Designing a nanobody against a DUF4936 domain-containing protein

The target is a DUF4936 domain-containing protein from unclassified Betaproteobacteria, and the sequence here may be just one domain of it. The site is a helical stretch together with neighboring loops and strands.

Target sequence: MNYYVYYKLDPQAVLVARSRINELFEKIQQQFGVQGRWMRRRDDPTTYMEVYEGVKDETAFEAVMATEGPAVAPNRRLERFVSA

Starting nanobody, 125 residues: DVQLVESGGGSVQAGGSLRLSCAASGKISSIVVKGWFRQAPGKEREGVAAGSSNPSIKYYADSVKGRFTVSLDNAENTVYLQMNSLKPEDTALYYCAALIRLEGGYSRPPESVYWGQGTQVTVSS

Structure prediction before any mutation:
């Protein structure tokens, strides 16, 4: 499964989130073997996206996102995609 | 290679004004997000004000709204904090922070958060 998680961050939250996203990516890599990517919308500097591709254990991944994700951003949207 | 150097701190009476400056140096393509944090003795560091490249998108802590203004001079890579109507409770060490995109031929230029050393602001009654 491929996961795309997006949210808005105000500028202060962005400056704090950089270290928190690194910690989250380490946990995801250790538990699921997936390297996360953190992206910013080109034309909207308040919109950010986390990308996780090739996740095998969907139930465990979604539980970790619900528990650990809010440390990065509280109002998260999670989308699931498969190859077309 | 990137350094943030703060200046403009000092002592002022309550009701006074100060303008903090934070000069960014190094191989910088752009300053994406900029902000100011402060830490009073015995307290946790807190966010004060922050902005992005879009001037209409800003953050201010409730305690400083209407009194403090954050801005960026892109030509000089300098971040400012204008502090008006200062109160004794504004006394703290003020830190500049910025999310900076580095120069280079990268397809995705690297970005990192950099912090200044802090500048002391003291407001006496």
């Amino acid at each position: 499964m491929n996961y795309y998680v997006y949210y808005k961050l105000d500028p202060q939250a962005v400056l704090v989130a950089r270290s928190r996203i690194n910690e989250l990516f380490e946990k995801i890599q250790q538990q699921f073997g997936v390297q996360g990517r953190w992206m910013r919308r080109r034309d909207d500097p308040t919109t950010y996206m986390e990308v996780y591709e090739g996740v095998k254990d969907e139930t465990a991944f979604e539980a970790v996102m619900a528990t650990e994700g809010p440390a990065v951003a509280p109002n998260r949207r999670l989308e699931r995609f498969v190859s077309a | 290679d990137v350094q943030l150097v703060e200046s403009g701190g000092g002592s002022v009476q309550a009701g006074g004004s100060l303008r903090l400056s934070c000069a960014a140096s190094g191989k910088i393509s752009s300053i994406v997000v900029k902000g100011w944090f402060r830490q009073a003795p015995g307290k946790e560091r807190e966010g004060v004000a922050a902005g992005s490249s879009n001037p209409s998108i800003k953050y201010y802590a409730d305690s400083v709204k209407g009194r403090f203004t954050v801005s960026l001079d892109n030509a000089e890579n300098t971040v400012y904090l204008q502090m008006n109507s200062l109160k004794p409770e504004d006394t703290a060490l003020y830190y500049c922070a910025a999310l900076i995109r580095l120069e280079g031929g990268y397809s995705r230029p690297p970005e990192s958060v950099y912090w200044g050393q802090g500048t002391q602001v003291t407001v006496s009654s």

All structures and binding outcomes here come from computation, and none has been measured. Residues are numbered sequentially along each chain, not by an antibody scheme. Every mutation is in the binder, and each variant is built on and compared with the reference, the best design so far.

At the start, the binder's Val33, Phe37, Ala50, Ala97 and Val113 gather around the target's helix, from Pro11 to Arg18. Binder Ile57 and Tyr59 reach the adjoining loops, while binder Glu111 and Arg101 lie by target Arg40.

1. What does I57T in CDR2 do? The variant ranks about the same, so the reference stays. Binder Ile57 rests against target Pro11 and Thr46, whereas the smaller threonine keeps only Thr46. Binder Tyr59 also loses touch with target Asp10. Neither lost contact seems essential.

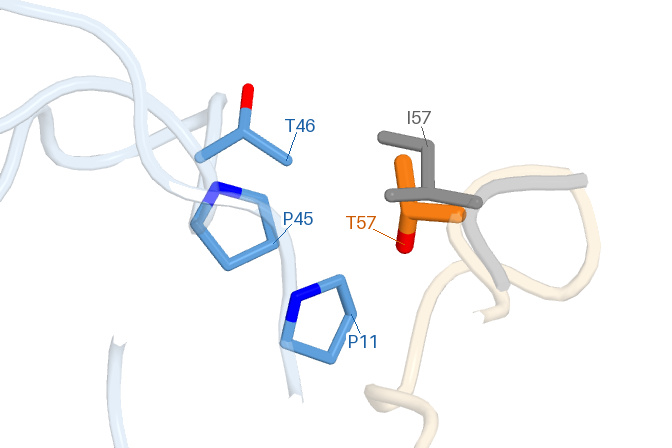
I57T beside target Pro11, Pro45 and Thr46, with the old side chain gray, the new one orange and target residues blue. These views use one predicted model apiece and draw its polar contacts as dashes; some don't hold up in repeat predictions, and the text doesn't count them.

2. How does K58V, also in CDR2, fare? It ranks far worse and is dropped. Binder Lys58 only grazes target Pro11, yet with valine the complex cannot be modelled reliably. So slight a contact does not explain the loss.

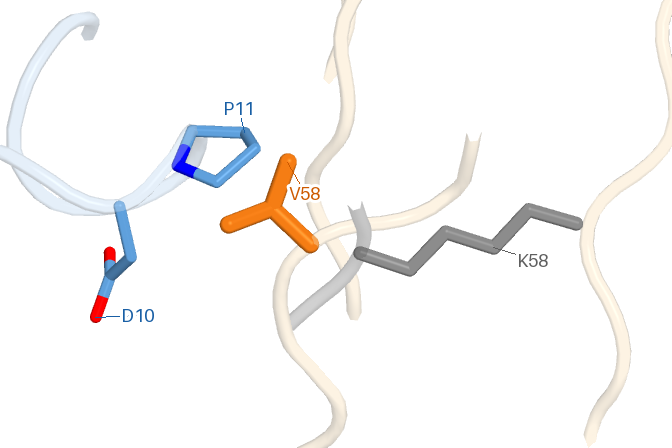
K58V laid onto the reference pose, near target Asp10 and Pro11.

3. What happens when V33Y, A50Y, I57K and R101Y come together? They are predicted to impair binding severely and are discarded. Binder Val33, Ala50 and Ile57 all lie against target Pro11, and Arg101 sits near the like-charged target Arg40. The variant finds no convincing placement. Tyrosines at 33 and 50 may crowd the helix, but no single mutation can be blamed.

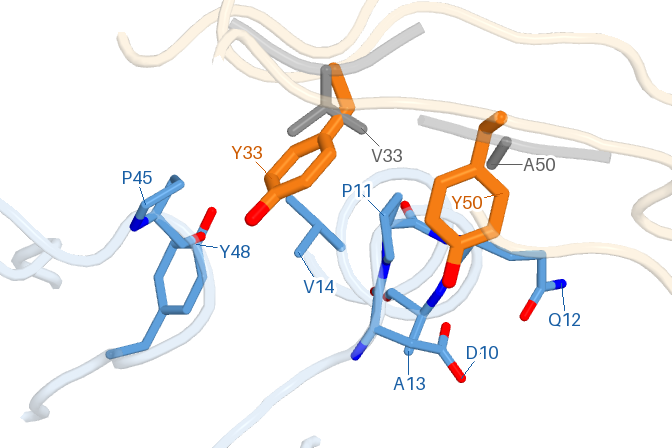
A50Y and V33Y laid onto the reference pose, around target Pro11, Gln12 and Val14.

4. And the set G51D, S53D, A97Y and L99G? This variant ranks far worse, and none of it is kept. In the reference, binder Ala97 meets target Leu15, Gly51 and Leu99 make glancing contacts, and Ser53 has no stable partner. Afterwards the binding geometry is uncertain. A bulky ring against target Leu15 is one possible cause among several.

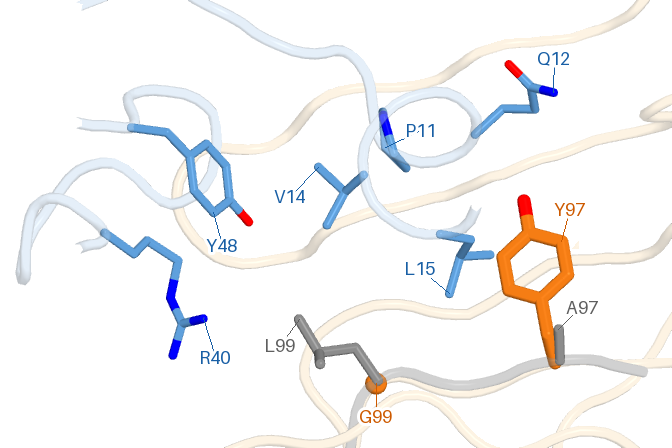
A97Y and L99G laid onto the reference pose, near target Val14, Leu15 and Arg40.

5. What about L99V alone, in CDR3? It is predicted to impair binding greatly, so leucine stays. Binder Leu99 brushes target Val14, Leu15 and Arg40, while the valine variant yields no trustworthy complex. Valine branches closer to the backbone, which might disturb the loop's shape.

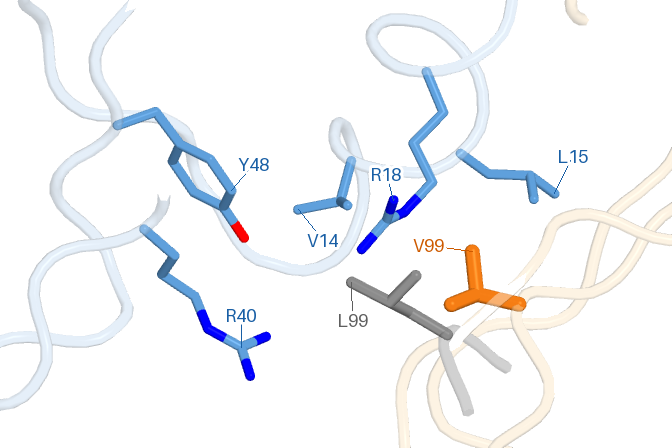
L99V beside target Val14, Leu15, Arg18 and Arg40.

6. How does A50L in CDR2 compare? It ranks far below the reference and is set aside. Binder Ala50 fits against target Pro11 and Gln12, and with leucine no dependable arrangement emerges. The space probably holds little more than a methyl group, which would also disfavor the earlier tyrosine.

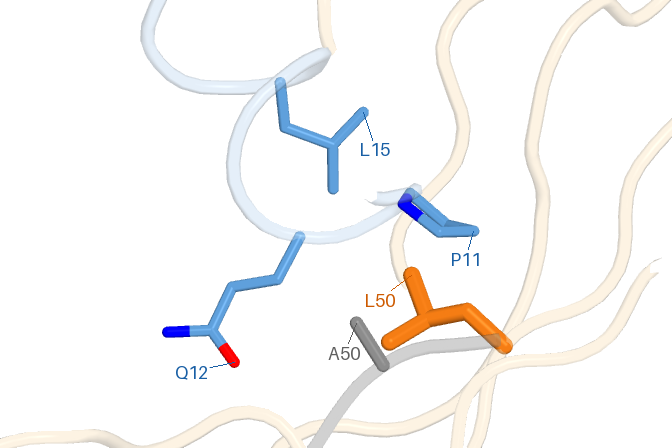
A50L facing target Pro11, Gln12 and Leu15.

7. What follows from K34M in CDR1? The variant ranks better and becomes the reference. Binder Lys34 skims target Leu15, and methionine has no lasting target contact, but binder Pro109 now leans on target Arg18. The benefit looks indirect: an uncharged side chain may sit more comfortably within the nanobody and help position CDR3.

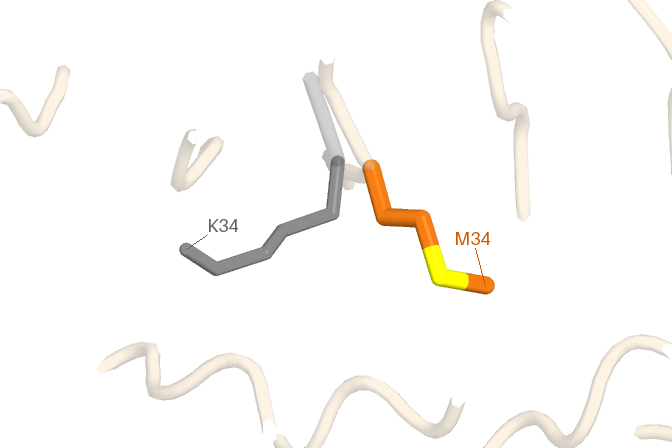
K34M, with no target residue close enough to draw.

8. What is the effect of R108I in CDR3? Binding is predicted to be greatly impaired, and arginine is retained. Binder Arg108 has only a marginal contact with target Gln35, yet the isoleucine variant cannot be placed with confidence. The contacts leave this unexplained.

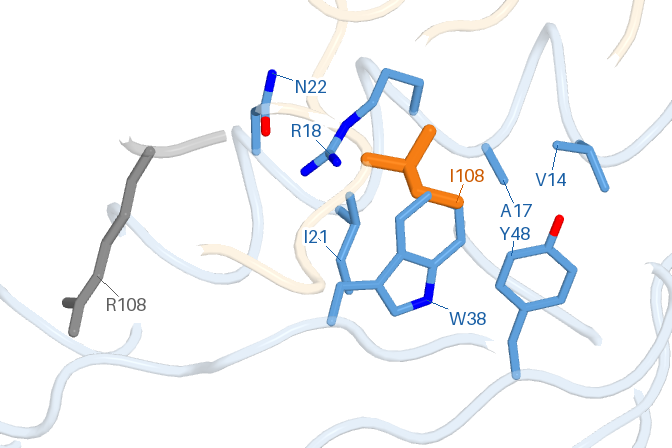
R108I laid onto the reference pose, near target Arg18, Ile21, Asn22 and Trp38.

9. Where do G35W, A50L, Y59I and R108W lead together? They rank far worse and are all dropped. Before the change, binder Gly35 and Arg108 lie at the edge of contact, Ala50 meets target Pro11 and Gln12, and Tyr59 covers target Asp10 and Gln12. After it, no reliable complex is modelled. A50L alone already has this effect, so little is learned about the others.

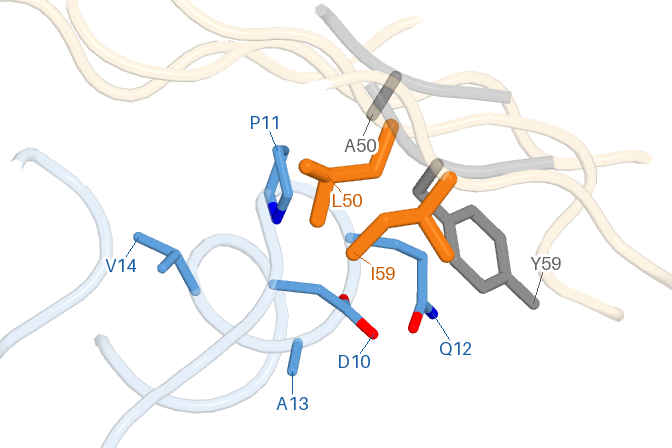
Y59I and A50L laid onto the reference pose, near target Asp10, Pro11 and Gln12.

10. What does S112E in CDR3 bring? It is predicted to improve binding and is carried forward. Neither serine nor glutamate holds a consistent contact with the target. Extra negative charge may suit a site bearing arginines, but no direct interaction accounts for the gain.

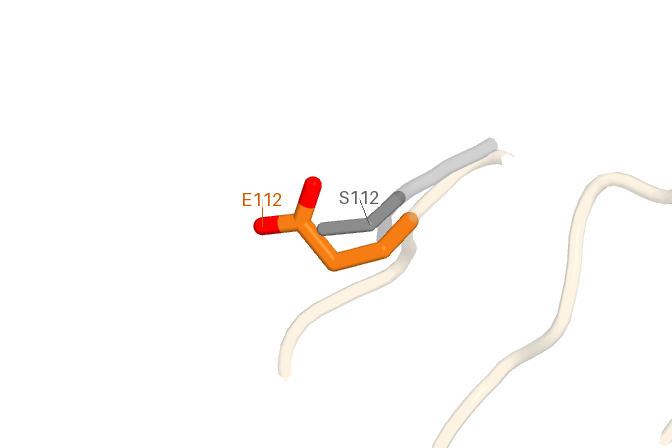
S112E, with no target residue near enough to show.

11. How does V33Q in CDR1 turn out? It ranks far worse, so valine remains. Binder Val33 nestles among target Pro11, Val14 and Leu15, and with glutamine the placement becomes unreliable. This nonpolar patch seems to want a compact hydrophobic partner, which neither glutamine nor the earlier tyrosine is.

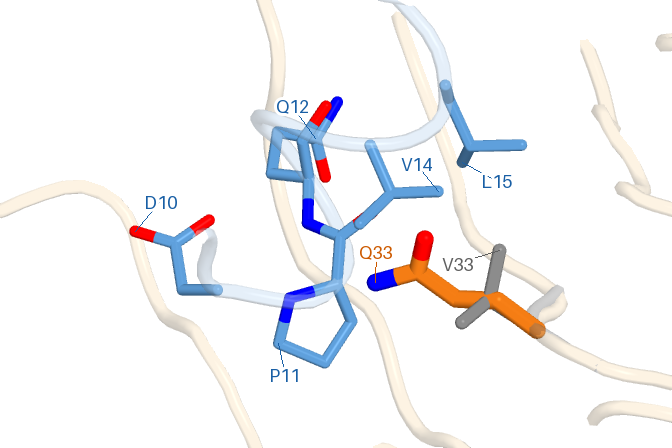
V33Q laid onto the reference pose, by target Pro11, Val14 and Leu15.

12. What happens with E111D in CDR3? The variant ranks worse and is not kept. Binder Glu111 forms a salt bridge with target Arg40. Aspartate loses it and instead makes a backbone hydrogen bond with target Arg18, while binder Ser52 gains contact with target Pro45. The charge is unchanged, so the shorter reach is the likely problem.

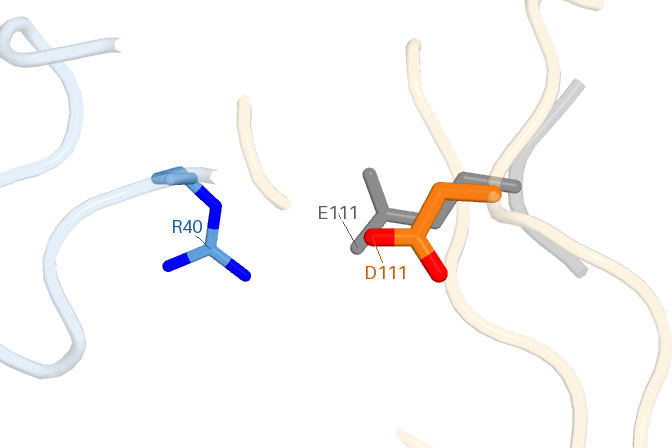
E111D near target Arg40.

13. And E111Y at the same position? This too is predicted to impair binding, and glutamate stays. Tyrosine makes the same trade of the salt bridge for a backbone hydrogen bond with target Arg18. Binder Ser52 and Asn54 meet target Pro45, and binder Arg101 no longer sits close to target Arg40. These changes apparently do not repay the lost ion pair.

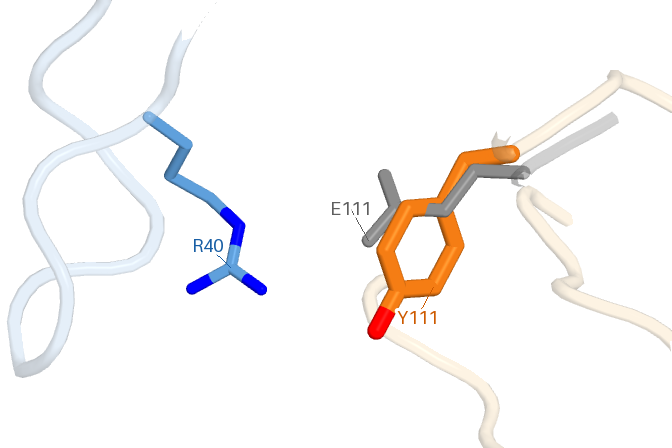
E111Y near target Arg40.

14. What comes of combining V32H, S52L, L99D and Y106S? The variant ranks better, and all four enter the reference. Binder Val32 simply rests on target Arg40, whereas His32 packs against and hydrogen bonds to both Arg40 and Tyr48. Binder Ser52 grazes target Pro11, while Leu52 finds a nonpolar partner in target Pro45. Asp99 replaces leucine's faint contacts with packing and a salt bridge to target Arg18. Position 106 stays clear of the target.

Elsewhere, binder Glu111 leaves target Arg40 to lie along Arg18 and form a backbone hydrogen bond with Asn22, which binder Pro109 now touches too. Binder Arg101 is no longer close to target Arg40. This comparison cannot divide the credit among the four mutations.

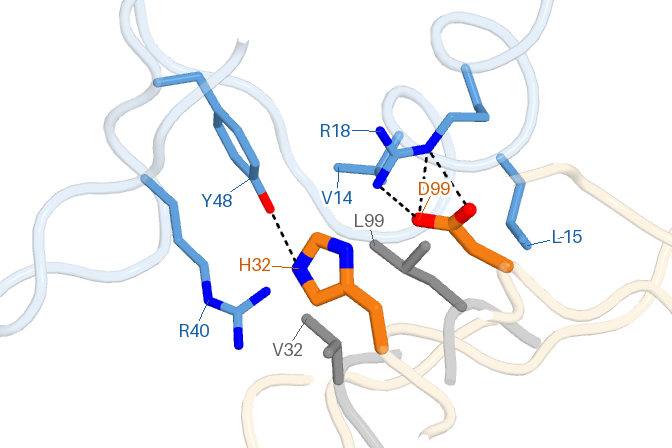
V32H and L99D among target Val14, Leu15, Arg18, Arg40 and Tyr48.

15. How does P55T in CDR2 fare? It is predicted to improve binding, giving a new reference. Binder Pro55 sits against target Pro45, which threonine only skims. Binder Ala49 gains a backbone hydrogen bond with target Gln12, and binder His32 loses its packing on target Arg40 but keeps the hydrogen bond. Removing the rigid proline may let CDR2 settle more favorably.

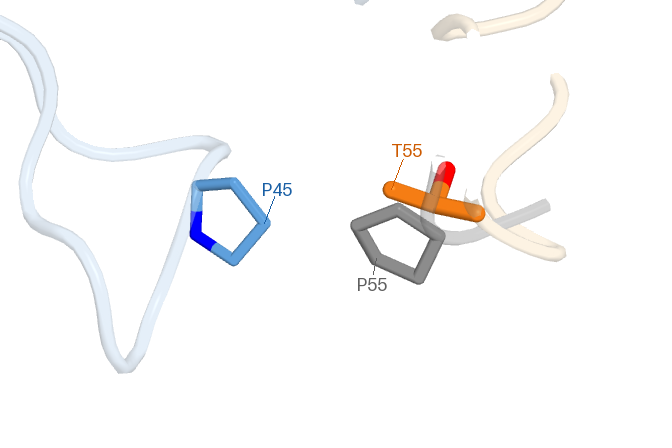
P55T beside target Pro45.

16. What does Y59R in CDR2 change? The ranking is essentially unchanged, and tyrosine is kept. Arginine covers target Asp10 and Gln12 as tyrosine does and adds a salt bridge to Asp10, but binder Phe37 loses contact with Gln12. The gain and the loss may cancel.

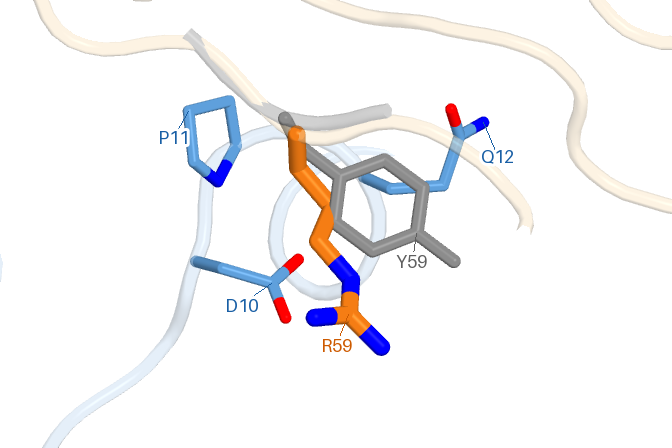
Y59R next to target Asp10, Pro11 and Gln12.

17. What is the result of G35D in CDR1? It ranks far worse and is discarded. Binder Gly35 lies just within reach of target Leu15, and aspartate leaves no credible complex. There may be little room for a side chain here, especially a charged one beside leucine.

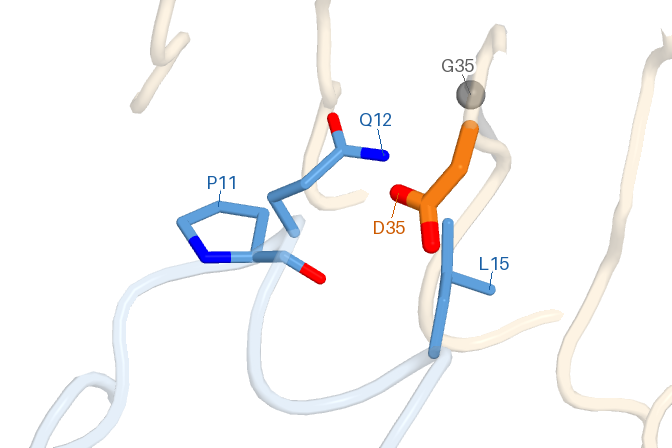
G35D laid onto the reference pose, near target Pro11, Gln12 and Leu15.

18. What if D99L restores the original leucine? The reversal is predicted to impair binding, so aspartate stays. Leucine still packs against target Arg18 but cannot form the salt bridge. Binder Glu111 pairs with target Arg40 again, and binder Arg101 returns near that like charge. Binder His32 shifts its packing from target Tyr48 to Arg40, and binder Ala49 and Ile57 lose their contacts with target Gln12 and Pro45, respectively. This isolates a contribution from Asp99, probably through its pairing with Arg18 and the arrangement that comes with it.

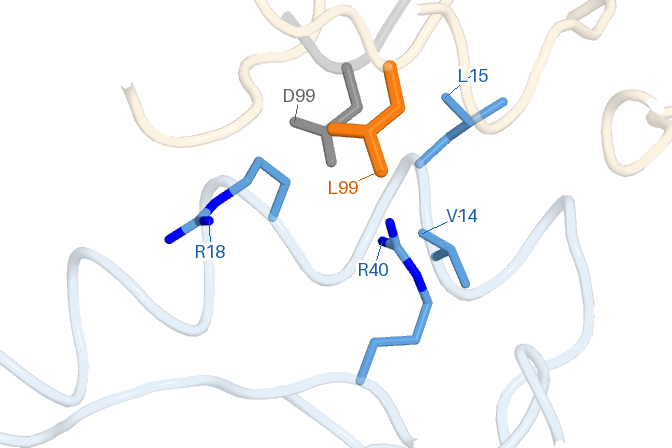
D99L beside target Val14, Leu15, Arg18 and Arg40.

The best design is variant 15, carrying V32H, K34M, S52L, P55T, L99D, Y106S and S112E. It ranks far better than the starting nanobody, and its interface is predicted with confidence.

Final sequence: DVQLVESGGGSVQAGGSLRLSCAASGKISSIHVMGWFRQAPGKEREGVAAGLSNTSIKYYADSVKGRFTVSLDNAENTVYLQMNSLKPEDTALYYCAADIRLEGGSSRPPEEVYWGQGTQVTVSS

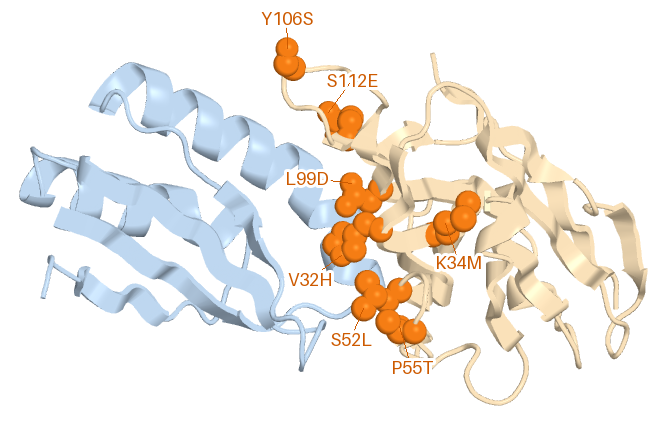
The final complex, with the target pale blue, the binder pale orange and side chains that differ from the start as orange spheres.

What does this target want from a binder? The predictions favor a close, largely nonpolar fit around its Pro11, Gln12, Val14, Leu15 and Val16. The binder supplies this with compact Val33, Ala50 and Ala97, joined by Phe37 and Val113, with backbone hydrogen bonds from Trp36 and Ala49 to target Gln12.

Around that core, the predictions favor an acid at binder position 99 for target Arg18, with Glu111 alongside. The best design also offers His32 to target Arg40 and Tyr48, and Leu52 to target Pro45, though neither is tested alone. Met34, Thr55 and Glu112 are favored despite little direct contact. Position 57 tolerates threonine, and position 59 arginine.

The predictions argue against a larger residue at binder position 50, a longer polar one at 33 and an acid at 35. They also disfavor replacing Glu111 with aspartate or tyrosine, at least while it pairs with target Arg40. Finally, K58V, L99V and R108I warn that a residue with little target contact is not necessarily free to change.